Side-chain edits in a minibinder against a DUF192 domain-containing protein

The target was a DUF192 domain-containing protein from Leptospiraceae, possibly a single domain of it: MFQLRSKLLPILLFLFAVSYNVNARDIEKITIYVDEHPLLVEIVNTPRDRARGLMYRKSMGENEGMLFVFSEPDYLSFWMKNTWIPLSIAYFNRDKRITDIHDMKPNQTKELYHSSEKALYALEVNQGWFAKRKIGKFGVLKIPDRVKAVQ

The starting binder had 67 residues: GQHISDLSGFSVEEIREFFEQFDIETLEKEIAHLEEYGGDNPDKLTQLRVLRQVLAEKIAERRRREQ

The predicted pose of the binder on its target:
């Protein structure tokens, strides 16, 4: 209680505590495919999990990633603050087709990465993963039907 | 990365603290993006209002430091 009255410290702890409390459940990991290429991904499907993303992670396996799942298609914004892994992001429309891919500079706050169209999914992988496999616009996401956004 | 364009379910206080991490130029870019693409969704309108408040506070702080 007393620590929560400090403007700076309790407010920051509240945001992280709420984020971690929402993440108290195990984050689901599943195998997905992009154009026949398998990935083992963490699913982030709540606003709080999506806002945390891959922050503070030191590394990620070559065929691992994070799939951001939204409840409805929308224009998305992503940021790389405190995100140390060099990443590529692909945005997918509701038909599970890639609309655009960005290589994102790690650990900086000057560039925002917006989807060019409304997207229902975003997939983050190690930078270059898409290019190495010649995956581009219209690449196809295959995921189990049960994967959905959760409030 | 971090998704930043829709913090639905966050309190106004939580949204404010999240965007206090942004510098002025990044706040301006996200505000412009939300103005163009955010529509009339009540949660996004709340987020936009908070973003504008944080921006105003950061501009005032910068001006004080420059005096």
């Amino acid at each position: 209680m007393f620590q929560l009255r400090s403007k700076l410290l309790p407010i920051l702890l509240f945001l992280f505590a709420v984020s971690y409390n929402v993440n108290a459940r195990d984050i689901e990991k599943i195998t997905i495919y992009v154009d026949e290429h398998p990935l083992l991904v963490e699913i982030v499907n709540t606003p709080r999990d999506r806002a945390r993303g891959l922050m503070y992670r030191k590394s990620m396996g070559e065929n691992e990633g994070m799939l951001f799942v939204f409840s409805e298609p929308d224009y998305l914004s992503f940021w790389m603050k405190n995100t140390w892994i060099p990443l590529s992001i692909a945005y997918f429309n509701r038909d599970k087709r890639i609309t655009d891919i960005h290589d994102m500079k790690p650990n900086q706050t000057k560039e925002l990465y917006h989807s060019s169209e409304k997207a229902l999914y975003a997939l983050e992988v190690n930078q270059g993963w898409f290019a190495k496999r010649k995956i581009g616009k219209f690449g196809v996401l295959k995921i189990p039907d049960r994967v959905k956004a959760v409030q | 990365g971090q998704h930043i364009s829709d913090l639905s379910g966050f309190s106004v206080e939580e949204i404010r603290e999240f965007f206090e991490q942004f510098d002025i130029e990044t706040l301006e870019k996200e505000i412009a993006h939300l103005e163009e693409y955010g529509g009339d969704n009540p949660d996004k309108l709340t987020q936009l209002r908070v973003l504008r408040q944080v921006l105003a506070e950061k501009i005032a702080e910068r001006r004080r430091r420059e005096q």

All structures and binding outcomes described here came from computation, and none from experiment.

1. E17M replaced a glutamate in the binder's first helix that rested against I11 of the target. Predicted binding was essentially unchanged, and the edit was not kept. The methionine found no lasting partner on the target, which suggests that a more hydrophobic side chain had little to gain here.

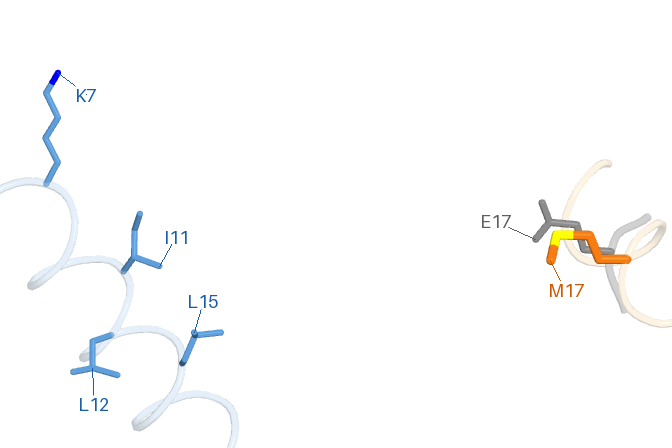
E17M near target K7, I11, L12 and L15, with the old side chain gray, the new one orange and target residues blue, as in all close-ups. Throughout, dashed lines are the polar contacts of just the one model drawn; the text follows the consensus of the predictions, so the two can differ.

2. K29L altered a lysine in the binder's second helix that only grazed target K110 and L112. The design greatly underperformed the parent sequence in silico and was dropped. It could not be placed reliably on the target. Such faint original contacts do not explain the loss, although a charged side chain may suit this position at the edge of the interface.

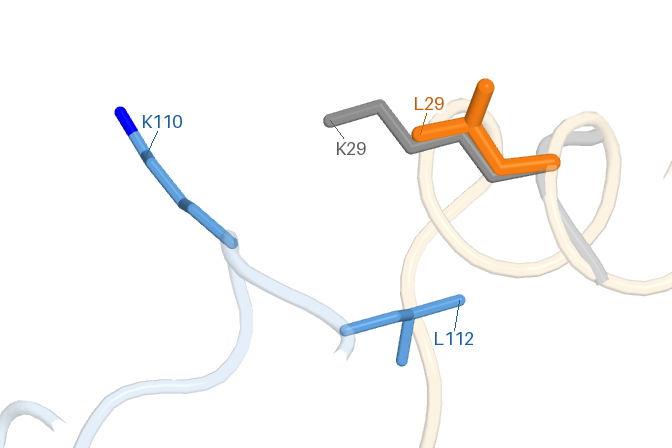
K29L beside target K110 and L112, with the variant laid onto the parent's pose.

3. K29E reversed the charge of the same lysine, at the fringe of target K110 and L112. The edit was computed to be neutral, so the lysine stayed. The glutamate packed against L112 and hydrogen-bonded to target H114, which also gained a hydrogen bond with binder H33. These additions brought no net benefit, but the position evidently tolerated either charge better than leucine.

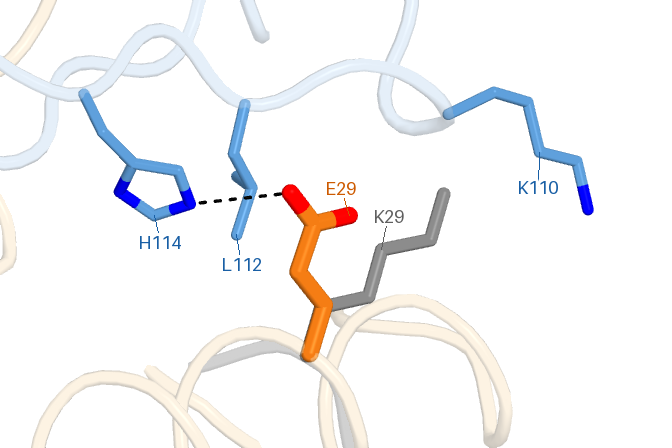
K29E with target K110, L112 and H114.

4. F10L changed a phenylalanine in the binder's N-terminal loop that lay against P47 and R48 of a target helix. The edit was predicted to weaken binding and was discarded. No dependable bound arrangement emerged. Leucine is also hydrophobic, but it may have been a poor substitute for a flat ring, which can stack against both proline and arginine.

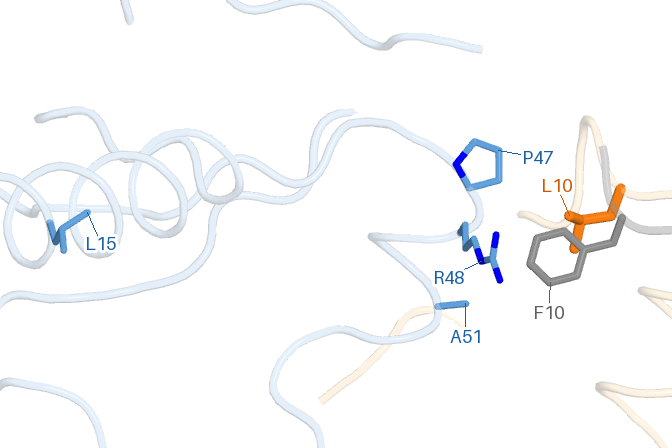
F10L among target L15, P47, R48 and A51.

5. H33T shortened a histidine in the binder's second helix that contacted target Y75 and H114 and hydrogen-bonded to target S77. This was computed to be highly unfavorable, and the parent sequence was retained. The position of the edited binder was uncertain. A short, branched threonine probably could not reach across the site as the imidazole ring had.

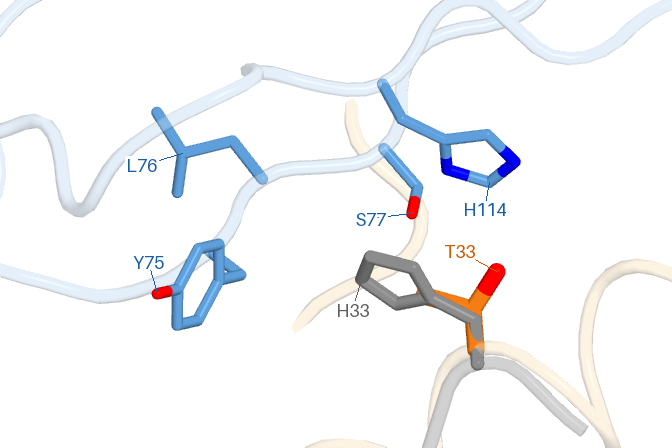
H33T facing target Y75, L76, S77 and H114.

6. D23A removed a carboxylate from the loop between the binder's first and second helices, where it had no persistent contact with the target. Predicted binding fell sharply, and the edit was set aside. The model gave no trustworthy complex. Direct contacts do not account for this; the aspartate may have supported a loop shape that alanine could not maintain.

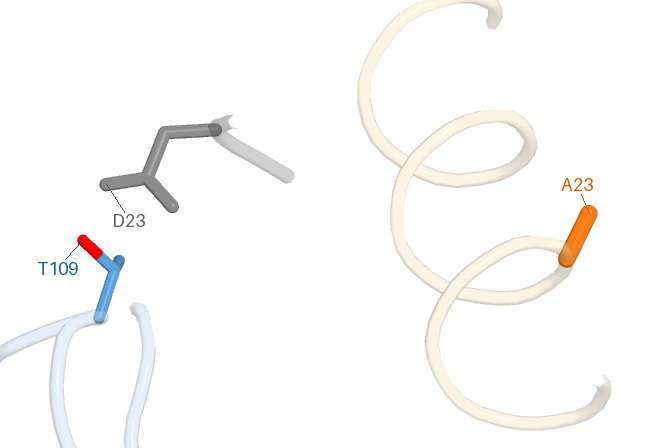
D23A near target T109, with the variant superimposed on the parent's pose.

7. S8Y put an aromatic ring in the binder's N-terminal loop, at a serine that just brushed target P47. In silico, the design underperformed by a wide margin and was not carried forward. Its binding mode was left unresolved. One possibility is that the broad, rigid ring could not be accommodated without disturbing the loop.

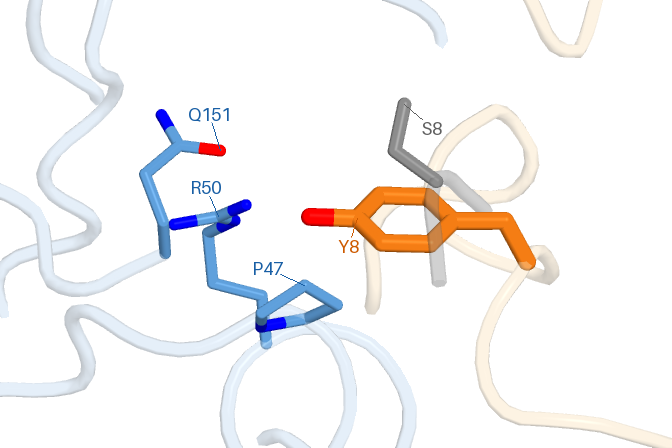
S8Y alongside target P47, R50 and Q151.

8. H3D replaced a histidine near the binder's N-terminus that formed a main-chain hydrogen bond with target R50 and nestled against R50, F70, L76 and F78. The edit was predicted to strengthen binding greatly, and this design became the parent sequence. The aspartate kept the main-chain bond and the packing on R50, F70 and F78, gave up L76, and added a salt bridge to R50. A negative charge beside the arginine was the likely source of the gain.

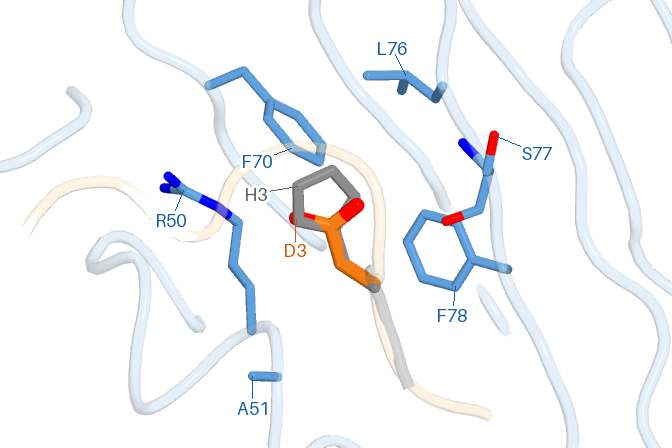
H3D surrounded by target R50, A51, F70, L76, S77 and F78.

9. K44L exchanged a lysine in the binder's third helix that formed a salt bridge with target D74. Relative to the new parent sequence, the edit was computed to be strongly unfavorable and was not adopted. Leucine made only glancing contact with D74. The loss probably reflected the broken ion pair, since a hydrocarbon side chain offers a carboxylate neither charge nor a hydrogen bond.

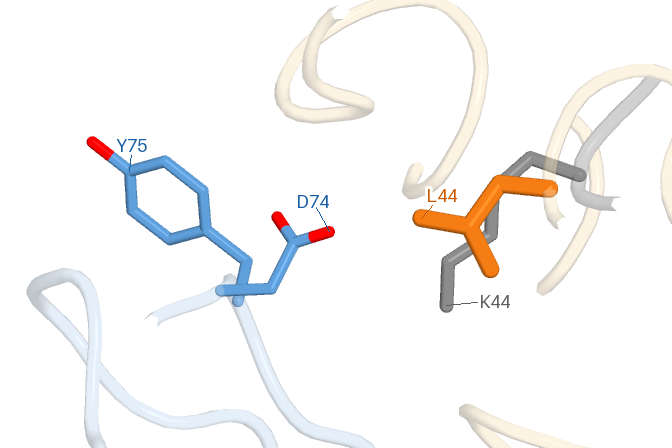
K44L opposite target D74 and Y75.

10. I4V trimmed an isoleucine in the binder's N-terminal loop that lay against target S77 and W79 and shared a backbone hydrogen bond with S77. The design matched the parent sequence in silico, and isoleucine was kept. Valine preserved these contacts, although hydrogen bonds from binder Q2 to target W79 and from the binder G9 backbone to target R48 disappeared. Either branched hydrophobic residue appeared adequate here.

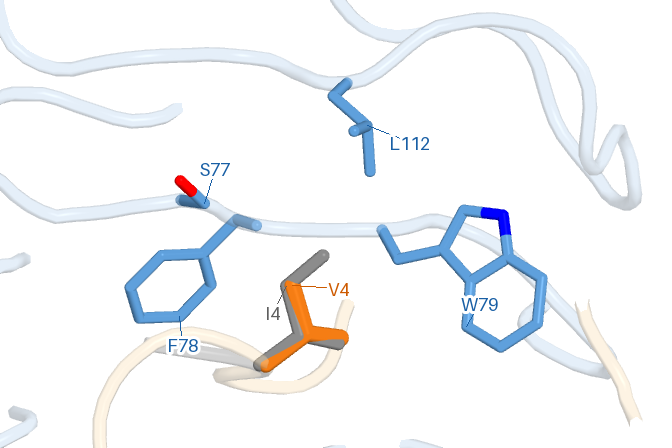
I4V with target S77, F78, W79 and L112.

11. E14R reversed the charge of a glutamate in the binder's first helix that was paired with target R48. Binding was predicted to weaken greatly, so the glutamate remained. The arginine made no stable target contact. Elsewhere, binder Q2 lost packing and a hydrogen bond with target W79, binder F18 came to rest on that tryptophan, and binder E30 lost its hydrogen bond to target S77. Repulsion between the arginines may have shifted the wider interface.

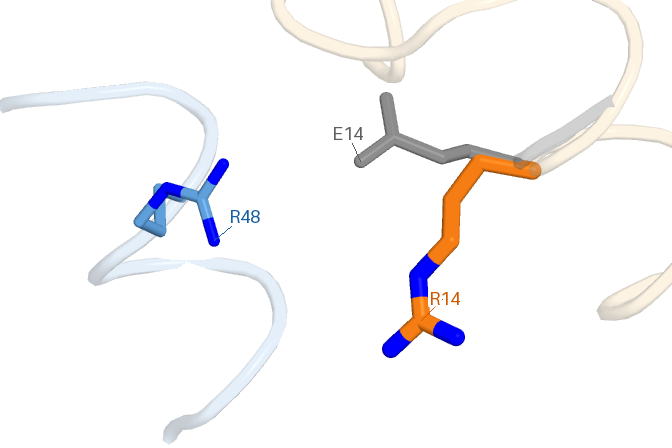
E14R next to target R48.

12. D23P placed proline in the loop before the binder's second helix, where the aspartate, in the current parent sequence, formed a salt bridge with target K110. The design outperformed that parent in silico, and H3D/D23P was carried forward. Proline gave up the salt bridge and packed against target T109. Binder D6 gained contact with target F70, while the binder G9 backbone lost its bond to target R48. Given the result with alanine, the benefit may have come from the proline ring restraining the loop in a suitable shape.

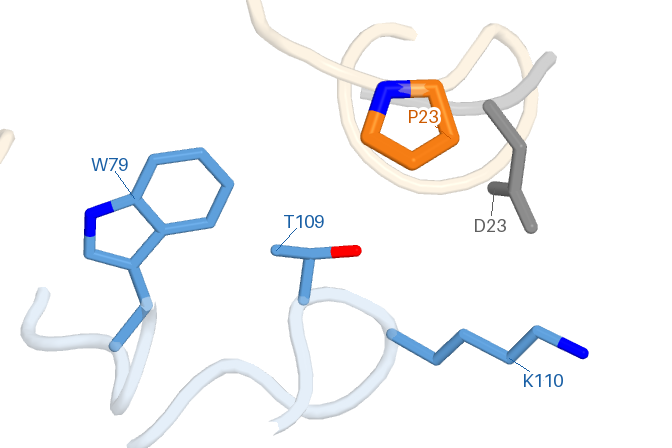
D23P near target W79, T109 and K110.

13. E30R substituted arginine for a glutamate in the binder's second helix that hydrogen-bonded to target S77. The edit was computed to be favorable, making H3D/D23P/E30R the parent sequence. Arginine also hydrogen-bonded to S77, and binder H33 no longer packed against target Y75. These contacts do not explain the gain, though a longer side chain that donates hydrogen bonds might have met the serine at a better angle.

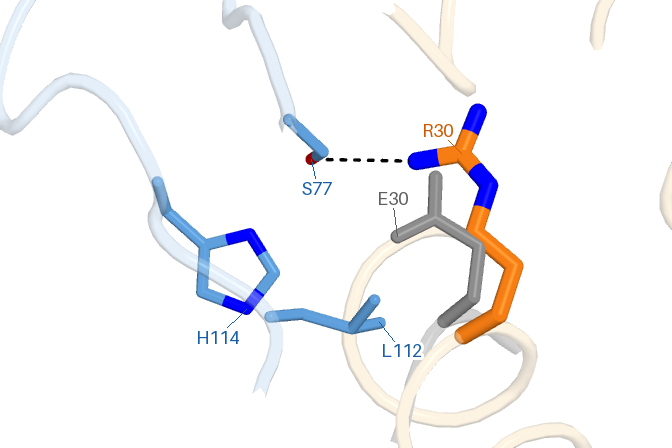
E30R with target S77, L112 and H114.

14. K29Y changed the lysine in the binder's second helix that by now hydrogen-bonded to the backbone of target K110. The design underperformed in silico, and the edit was dropped. Tyrosine packed against target L112 and H114 and hydrogen-bonded to H114, but the backbone bond was gone. Together with the leucine and glutamate results, this suggested that a flexible, charged residue served better here than added hydrophobic surface.

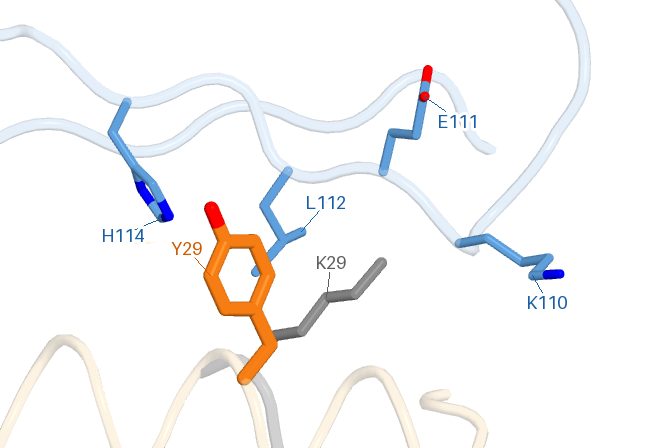
K29Y beside target K110, E111, L112 and H114.

15. D6V replaced an aspartate in the binder's N-terminal loop that, in this parent sequence, formed a salt bridge with target R50 and lay against target F70. The edit was predicted to weaken binding and was not retained. Valine merely skimmed target D74. Binder D3 recovered its earlier salt bridge to R50, and binder S8 settled against target P47. Binder G1 lost its backbone bond to target L54, while binder Q2 traded contacts with target R52 and K81 for a hydrogen bond to the A51 backbone. The rearranged loop apparently could not make up for the missing aspartate.

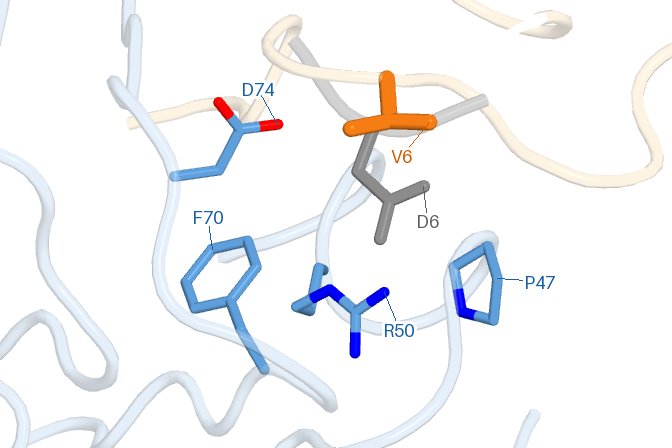
D6V among target P47, R50, F70 and D74.

16. E14Q neutralized the glutamate in the binder's first helix that formed an ion pair with target R48. Computed binding hardly moved, and the parent sequence stood. Glutamine had no consistent target partner, and binder F10 lost its contact with R48. The salt bridge thus seemed dispensable, implying that the penalty for E14R, albeit in an earlier parent, arose mainly from introducing arginine.

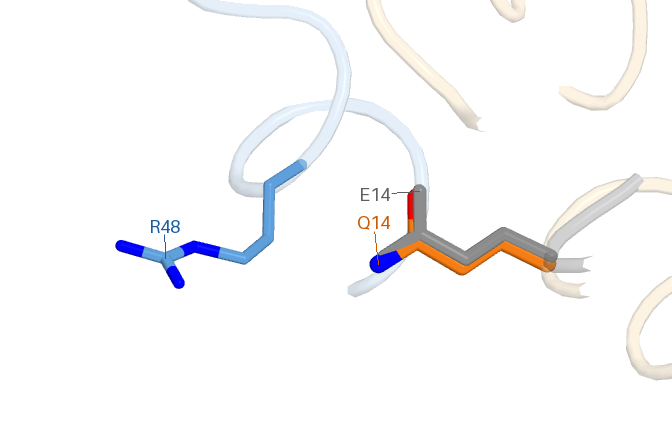
E14Q next to target R48.

17. S8K lengthened the serine in the binder's N-terminal loop that lightly touched target P47 and Q151. The design performed about as well as the parent sequence in silico, and serine was kept. Lysine formed a salt bridge with target E72, whose value may have been offset by the cost of desolvating and ordering the side chain. Its flexibility could explain why it was tolerated where tyrosine was not.

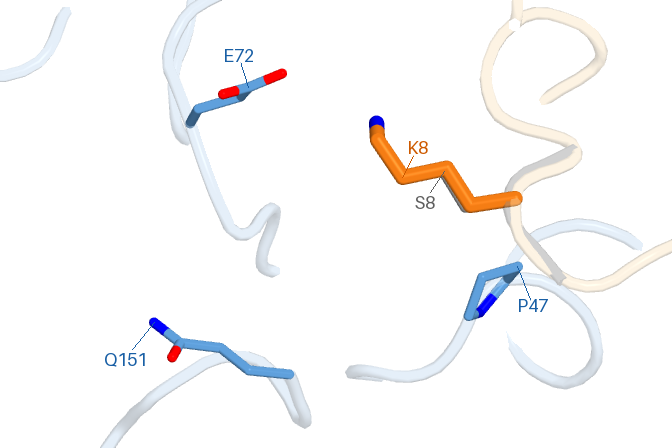
S8K with target P47, E72 and Q151.

The best design overall was H3D/D23P/E30R, which had a confidently predicted interface and far outperformed the starting binder in silico: GQDISDLSGFSVEEIREFFEQFPIETLEKRIAHLEEYGGDNPDKLTQLRVLRQVLAEKIAERRRREQ

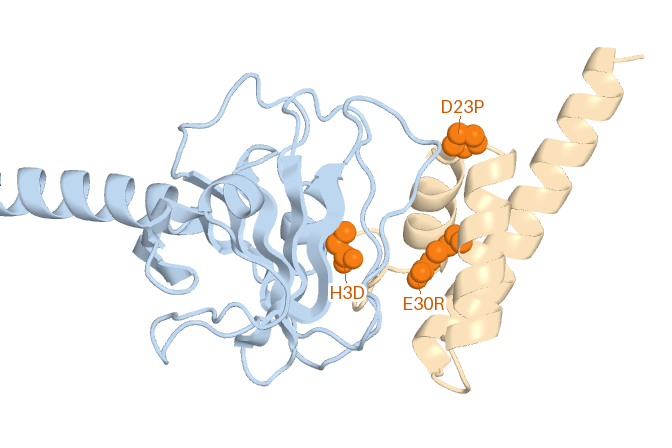
The whole final complex, with the target pale blue, the binder pale orange and the side chains changed by H3D/D23P/E30R as orange spheres.

For this target, the predictions favored a binder whose N-terminal loop carried much of the interface. Binder residues G1 to I4 made backbone hydrogen bonds with target L54, W79, R50 and S77, respectively. Within that loop, the preferred side chains were aspartates at positions 3 and 6 near target R50, isoleucine or valine at 4 against target W79, and phenylalanine at 10 against target P47 and R48. Farther along the binder, the predictions favored proline at 23 beside target T109, a charged residue at 29, arginine at 30 reaching target S77, histidine at 33 against target H114, and lysine at 44 paired with target D74.

The predictions disfavored hydrophobic replacements for the charged binder residues at 6, 29 and 44, smaller substitutes for the rings at 10 and 33, tyrosine at 8, alanine at 23, and arginine at 14 facing target R48. Extra contacts at the margins, as at positions 8 and 29, were not enough on their own to improve computed binding.